# Side-chain swaps in an antibody Fv against a DUF2282 protein

The target was a DUF2282 domain-containing protein from Gammaproteobacteria, possibly a single domain of it.

Target sequence: MNLIKTAAAATLLIVSAGSFAAKPTSIVFKGNSETADGTPFAEYTVKCSNGKQMPLTAWDKRRKWCVGEASAENCEKKQIKAAKEACDAA

Starting Fv: VH: QVQLVQSGAEVKKPGASVKVSCKASGYTNFNNYAHWVRQAPGQGLEWMGYISLNSGEINYHQNFKDRVTMTRDTSISTAYMELSRLRSDDTAVYYCARTDDDASKKFLFDPWGQGTTVTVSS VL: DIVMSQSPSSLSASVGDRVTITCKSSQSLYDEDDDADELAWYQQKPGKSPKLLIYWASFLESGVPDRFSGSGSGTDFTLTISSLQPEDFATYYCQQTYSGSTFGQGTKLEIK

Folding the sequences together gives this model.
Amino acid sequence: MNLIKTAAAATLLIVSAGSFAAKPTSIVFKGNSETADGTPFAEYTVKCSNGKQMPLTAWDKRRKWCVGEASAENCEKKQIKAAKEACDAA
Amino acid sequence: QVQLVQSGAEVKKPGASVKVSCKASGYTNFNNYAHWVRQAPGQGLEWMGYISLNSGEINYHQNFKDRVTMTRDTSISTAYMELSRLRSDDTAVYYCARTDDDASKKFLFDPWGQGTTVTVSS
Amino acid sequence: DIVMSQSPSSLSASVGDRVTITCKSSQSLYDEDDDADELAWYQQKPGKSPKLLIYWASFLESGVPDRFSGSGSGTDFTLTISSLQPEDFATYYCQQTYSGSTFGQGTKLEIK
């Protein structure tokens, strides 16, 4: 019970050590697109500090920014916040 | 992808006014704030204000508020800046620049026009 | 207005050199709403309009070579060119984007 906290603490240390997240270093516009039902969105690529490139999409006339190629899910109001989240998932 | 083309050079006398135009061409769905920035000979960059091409929202820097008028003609994707009561120290290159619709990029100037030289002399 | 101070005012360097230019603001440029430092860097060559290089202190604009990098936070910022190329000789400006826009006075980078 209380000693399970020691195992949880070791787990938290592992999670903390493994939480070395990448940071966005550039955001590149790729083009305009539409969903199958005709909802418009814009496609971007985020370059991350670990060398990976992550998809970012803009919706509602660029008022909503989401991680993912064609998804209006996992979203932020600001491009920079969505870019940070995209690279955290990298 | 967006190119900004400004009107030609102007020579003016003190007390006159100048109106500079800035027309966007190419694909423009994202760059709907028009800013004006000037640069006196051998000097740095001075932001003067903006107008939104979408809404007509205006924000003038305090130093120019009494003399500058910014307008737009959305049918030809063109912004205008008029500076009145010109003085010799208004001699500068006047740049237009456009910024992103994303509010967090409102002051990140890209692209820029080629500049319009305005010379104010007696 | 937020005052932006660049250092040095001018700099002589050779191709291949590592160059740093600093910029200091009169108040913090950290925007809690954006979770970002509202600082940009521009390059300007004689007779040409400025070109955006770096935004939000450290984000590289599309098409800008990765020898350019930005760092710093709060009030103190640095532009670094890791290996100077002939086309990098220009004047460099920092810009605060926190409240309106204010530019530093510029740093002229000349060939040695």

Every structure and effect reported here came from computational prediction rather than measurement. Binder residues carry H: or L: for the heavy or light chain, and target residues have no prefix. Numbering is sequential along each chain and follows no antibody scheme.

The starting design sat mainly on its light chain. In CDR-L1, L:Asp33 and L:Asp34 formed salt bridges with Lys78, and L:Asp35 with Lys84. In CDR-L2, L:Trp56 rested on Ile80, L:Phe59 covered Pro24, Thr25 and Ile27, and L:Leu60 shared a backbone hydrogen bond with Thr25. From the heavy chain, H:Phe30 and H:Asp100 met Arg62, H:Asp102 lay against Trp65, and H:Lys105 hydrogen-bonded to Gln79. This design was the first template, meaning the running best from which each variant was made and against which it was judged.

## 1. L:A36Y

L:A36Y reduced predicted binding. The CDR-L1 alanine had only grazed Ile80. Tyrosine packed against it, but L:Asp33 lost its salt bridge to Lys78 and backbone hydrogen bond to Lys81, suggesting that the ring displaced the acidic loop. The template was kept.

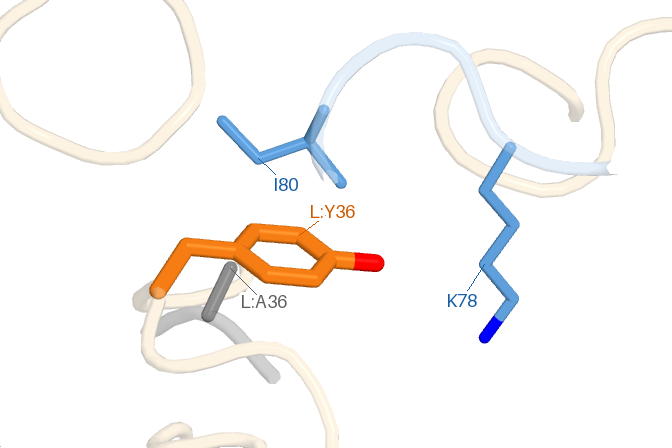
L:A36Y near target Lys78 and Ile80, with the old side chain gray, the new one orange and target residues blue. In every panel, a dashed line is a polar contact in that particular model; the description keeps to bonds found in a majority of the models.

## 2. H:K105E

With H:K105E, predicted affinity fell sharply. The CDR-H3 lysine had hydrogen-bonded to Gln79, whereas the glutamate variant could not be placed reliably on the target. Reversing the charge in an aspartate-rich loop may have been disruptive, and the swap was dropped.

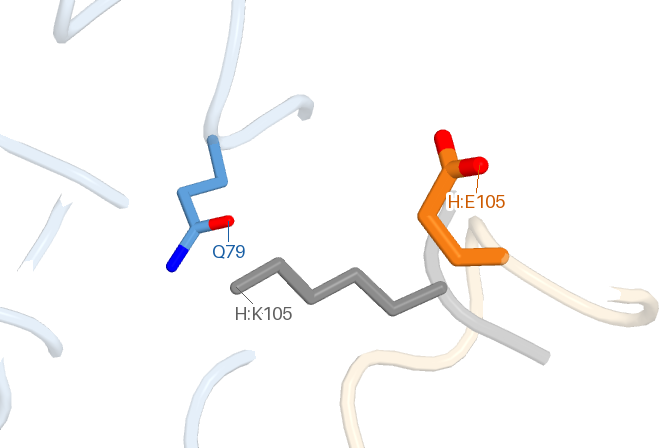
H:K105E beside target Gln79.

## 3. L:D35Q/L:W56Q

L:D35Q/L:W56Q made the modelled interaction much weaker and was discarded. It removed both the charge paired with Lys84 and the ring resting on Ile80. No dependable pose emerged, and the loss could not be divided between the swaps.

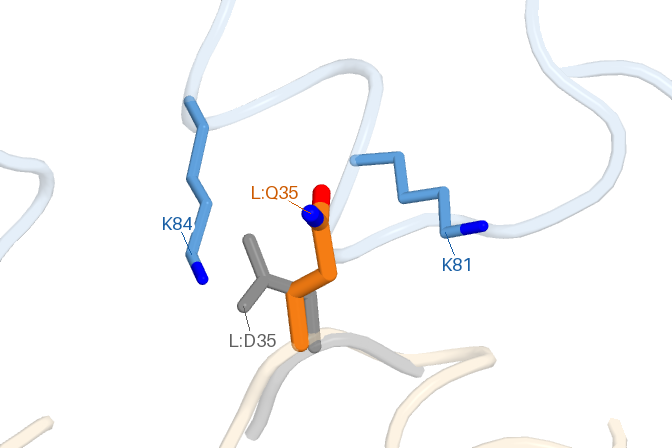
L:D35Q with target Lys81 and Lys84, the variant overlaid on the template's pose.

## 4. H:N31D/L:L60Y

H:N31D/L:L60Y improved predicted binding and became the template. Neither residue at H:31, in CDR-H1, held a steady target contact. L:Tyr60 kept leucine's backbone bond to Thr25, adding packing there and a backbone hydrogen bond to Ser26. Elsewhere, H:Asp102 gained a hydrogen bond to Trp65, and L:Tyr55 one to the Ile27 backbone. The fit along the target strand looked closer, but neither swap was tested alone.

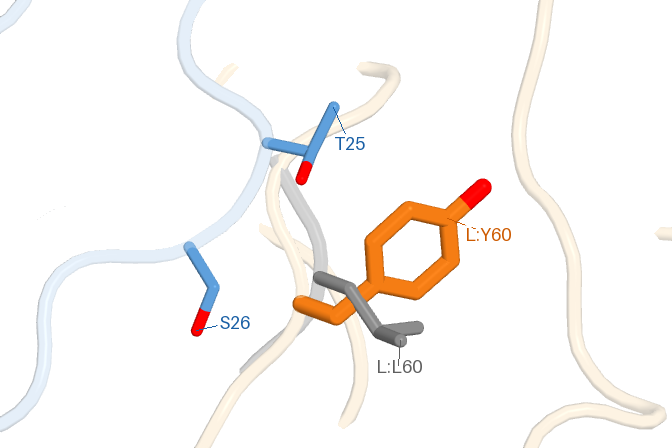
L:L60Y alongside target Thr25 and Ser26.

## 5. L:F59I

Predicted affinity rose with L:F59I, which was carried forward. Phenylalanine had contacted Pro24, Thr25, Ile27 and Ile80 in the template, and isoleucine reached Ser26 as well. L:Ala36 settled onto Ile80, although L:Asp34 lost contacts with Ile80 and Lys84, and H:Asp102 its bond to Trp65. The smaller, branched side chain probably fitted better between strand and helix.

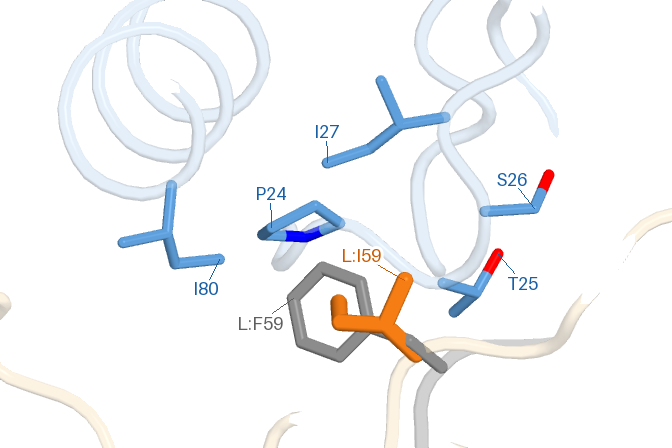
L:F59I among target Pro24, Thr25, Ser26, Ile27 and Ile80.

## 6. H:K105R

The modelled interaction got weaker with H:K105R, so lysine stayed. Arginine preserved the positive charge and the Gln79 hydrogen bond. Some packing appeared elsewhere, but L:Ile59 came away from Ile27 and Ile80, and L:Ala36 from Ile80. The bulkier group may have shifted the binder at the expense of this hydrophobic patch.

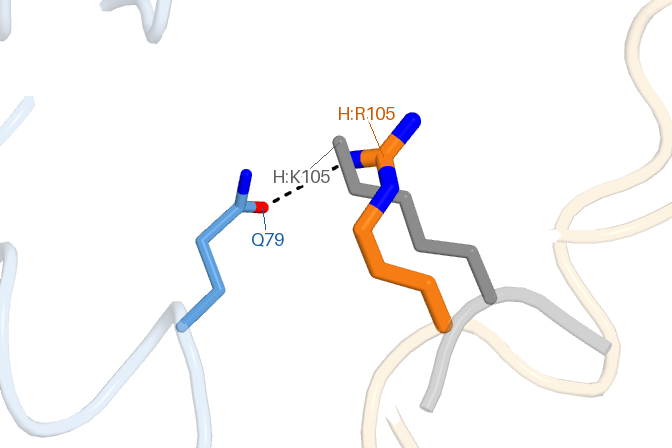
H:K105R next to target Gln79.

## 7. H:S104D

H:S104D strengthened the modelled interaction and entered the template. The CDR-H3 serine had only brushed Lys78, while aspartate packed against it and formed a salt bridge. No other contact changed, so pairing a carboxylate with this lysine was the likely source of the gain.

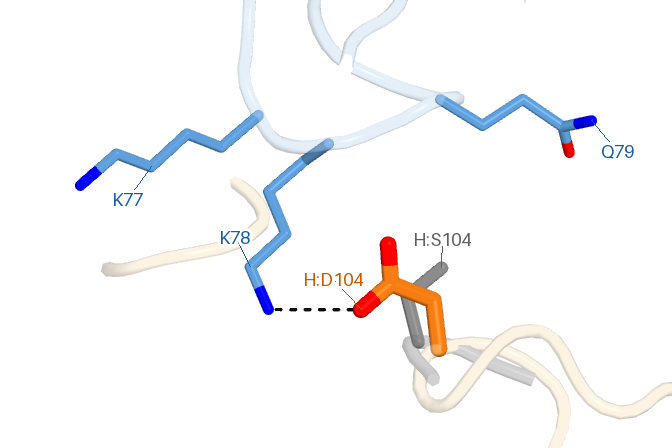
H:S104D with target Lys77, Lys78 and Gln79.

## 8. H:N32Y

After H:N32Y, predicted binding was essentially unchanged, and the template stood. Neither asparagine nor tyrosine engaged the target steadily from this CDR-H1 position. H:Phe30 lost its packing against target Phe29 at no evident cost.

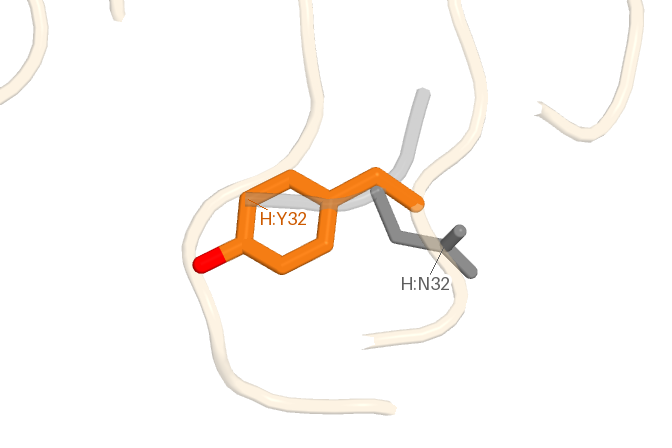
H:N32Y, with no target residue near enough to draw.

## 9. H:D100Y

H:D100Y left predicted affinity about level and was not adopted. The starting salt bridge from this CDR-H3 aspartate to Arg62 had already faded to a glancing contact, and tyrosine came no closer to engaging it.

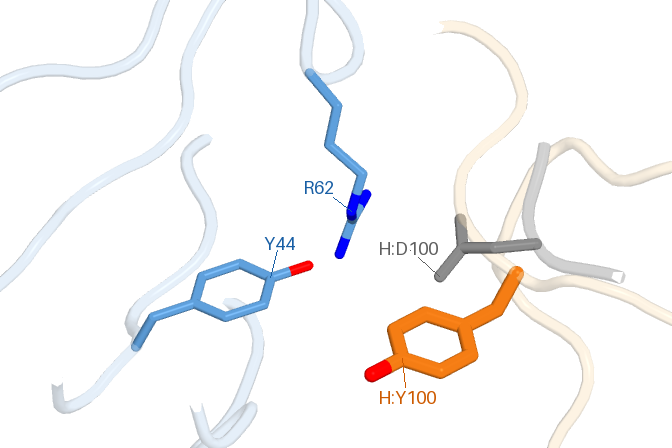
H:D100Y near target Tyr44 and Arg62.

## 10. H:T28I

Predicted binding improved with H:T28I, and this variant became the template. Neither threonine nor isoleucine made a lasting target contact from this CDR-H1 site, and H:Phe30 lost its packing against target Phe29. The contacts did not explain the gain.

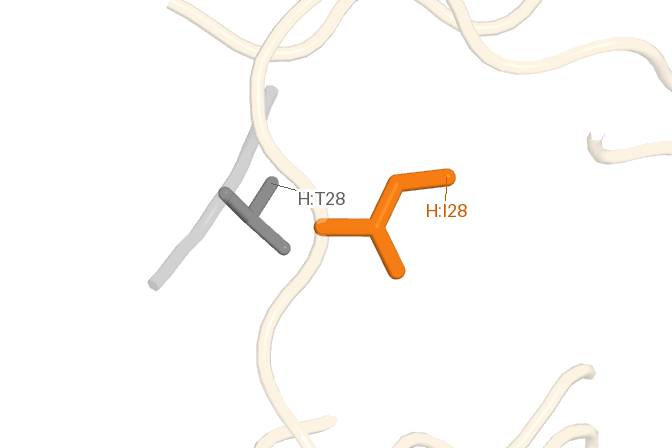
H:T28I, with the earlier binder overlaid on the new pose and no target residue within drawing range.

## 11. L:I59L

L:I59L caused a large fall in predicted affinity, and isoleucine was retained. Leucine still met Pro24, Thr25, Ile27 and Ile80 but, like phenylalanine, missed Ser26. Branching next to the backbone may have suited this site, although the contact change was small for so large an effect.

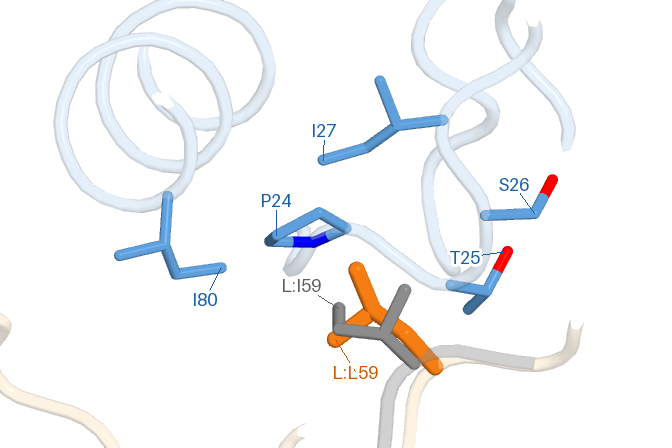
L:I59L amid target Pro24, Thr25, Ser26, Ile27 and Ile80.

## 12. H:N29Q

With H:N29Q, the modelled interaction stayed about as strong, and the swap was not kept. The CDR-H1 asparagine had skimmed Arg62. The longer glutamine lay against target Phe29 and hydrogen-bonded to target Asn32, while H:Phe30 regained Phe29. These added contacts brought no clear benefit.

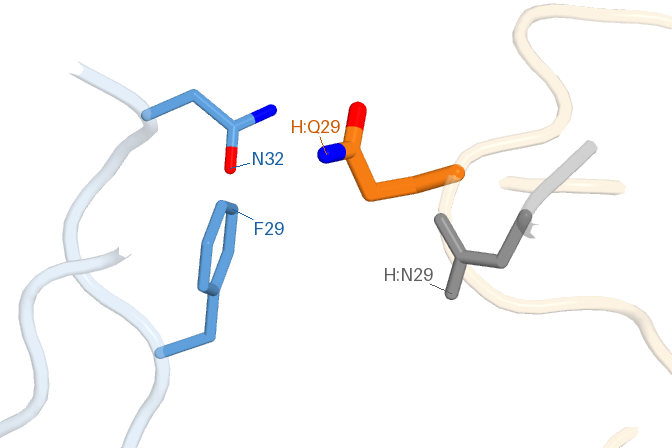
H:N29Q with target Phe29 and Asn32, the earlier binder overlaid on the new pose.

## 13. H:D100G/L:D33G

The pair H:D100G/L:D33G reduced predicted binding and was set aside. H:100 had no stable contact before or after, and L:Gly33 kept the aspartate's backbone hydrogen bond to Lys81. The contacts thus gave no explanation, though looser loops or less negative charge near a lysine-rich surface could have contributed.

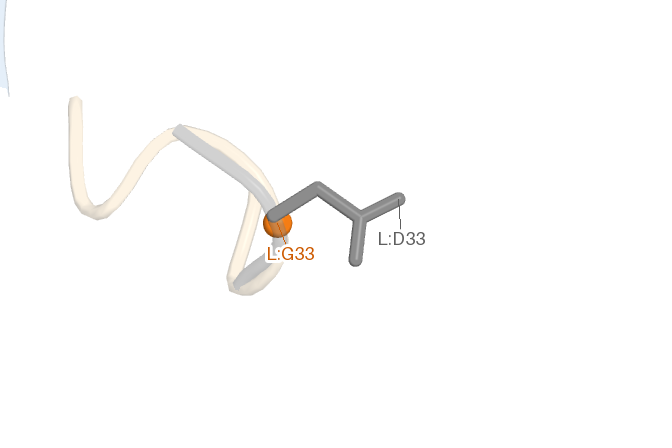
L:D33G, with no target residue close enough to show.

## 14. L:W56I

Predicted affinity fell steeply with L:W56I, leaving the template as it was. Tryptophan had spanned Gln79 and Ile80. Isoleucine reached only Ile80, and L:Ala36 lost its own contact there. The helix surface apparently needed the breadth of the indole ring as well as its hydrophobicity.

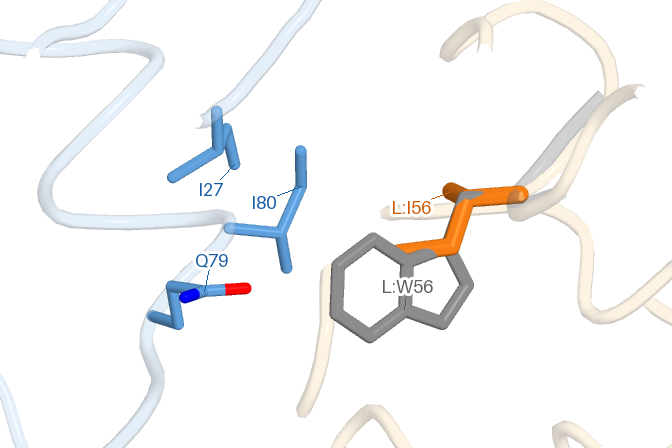
L:W56I with target Ile27, Gln79 and Ile80.

## 15. H:K105T

H:K105T greatly reduced predicted binding and was rejected. By now lysine made only marginal contact with Gln79, as did threonine, and L:Asp34 gained packing against Ile80. These contacts did not account for the loss. Since glutamate and arginine had also fared worse, lysine's shape and charge together may have supported the CDR-H3 conformation.

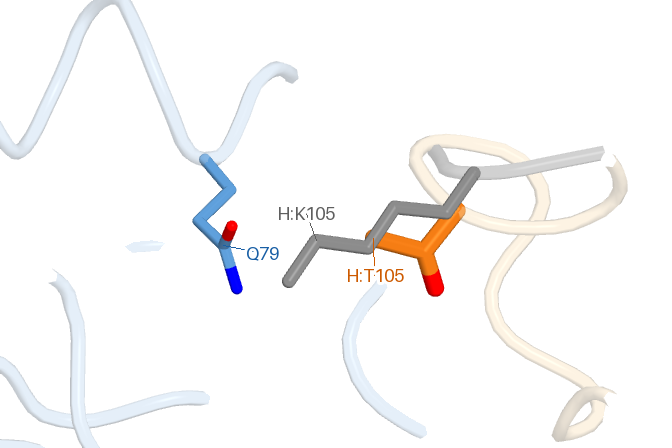
H:K105T beside target Gln79.

## 16. H:D102G/H:K105T

H:D102G/H:K105T weakened the modelled interaction and was not carried forward. H:Asp102 had packed against Arg62, which glycine scarcely reached. H:Thr105 grazed Gln79, as lysine had, and also Arg62. A new salt bridge from H:Asp101 to Arg62 may explain why the loss was milder than with H:K105T alone.

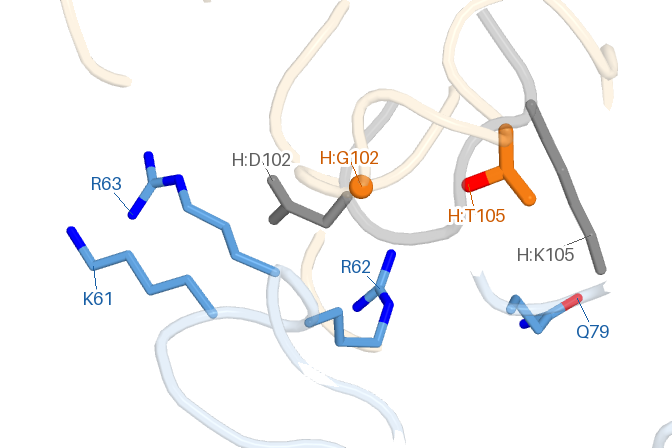
H:D102G/H:K105T with target Lys61, Arg62, Arg63 and Gln79.

## The resulting design

The best design combined H:T28I/H:N31D/H:S104D/L:F59I/L:L60Y. Its interface was modelled confidently, and its predicted binding was greatly improved over the start.

Final Fv: VH: QVQLVQSGAEVKKPGASVKVSCKASGYINFDNYAHWVRQAPGQGLEWMGYISLNSGEINYHQNFKDRVTMTRDTSISTAYMELSRLRSDDTAVYYCARTDDDADKKFLFDPWGQGTTVTVSS VL: DIVMSQSPSSLSASVGDRVTITCKSSQSLYDEDDDADELAWYQQKPGKSPKLLIYWASIYESGVPDRFSGSGSGTDFTLTISSLQPEDFATYYCQQTYSGSTFGQGTKLEIK

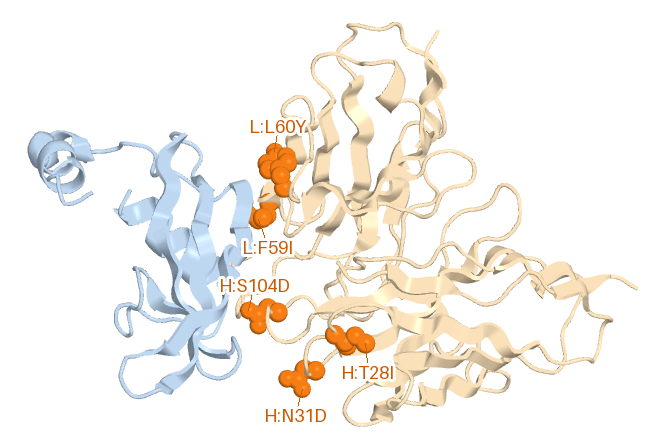
The whole final complex, with the target pale blue, the binder pale orange and side chains that differ from the start as orange spheres.

## What this target wants from a binder

The predictions favored closely fitted packing across target Pro24 to Ile27 and Ile80. This meant a broad tryptophan at L:56, isoleucine over leucine or phenylalanine at L:59, and a small residue at L:36. L:60 supplied a backbone bond to Thr25, with tyrosine favored as part of a double swap.

Around that patch, they favored acidic side chains facing the target's lysines: H:Asp104 and L:Asp34 at Lys78, and L:Asp35 at Lys81 and Lys84. Lysine was preferred at H:105 and isoleucine at H:28, for reasons the contacts left open.

The predictions argued against bulk at L:36, a smaller side chain at L:56, any tested replacement of H:Lys105, and glycines at H:100 and L:33 together. Larger side chains at H:29, H:32 and H:100 offered no predicted advantage.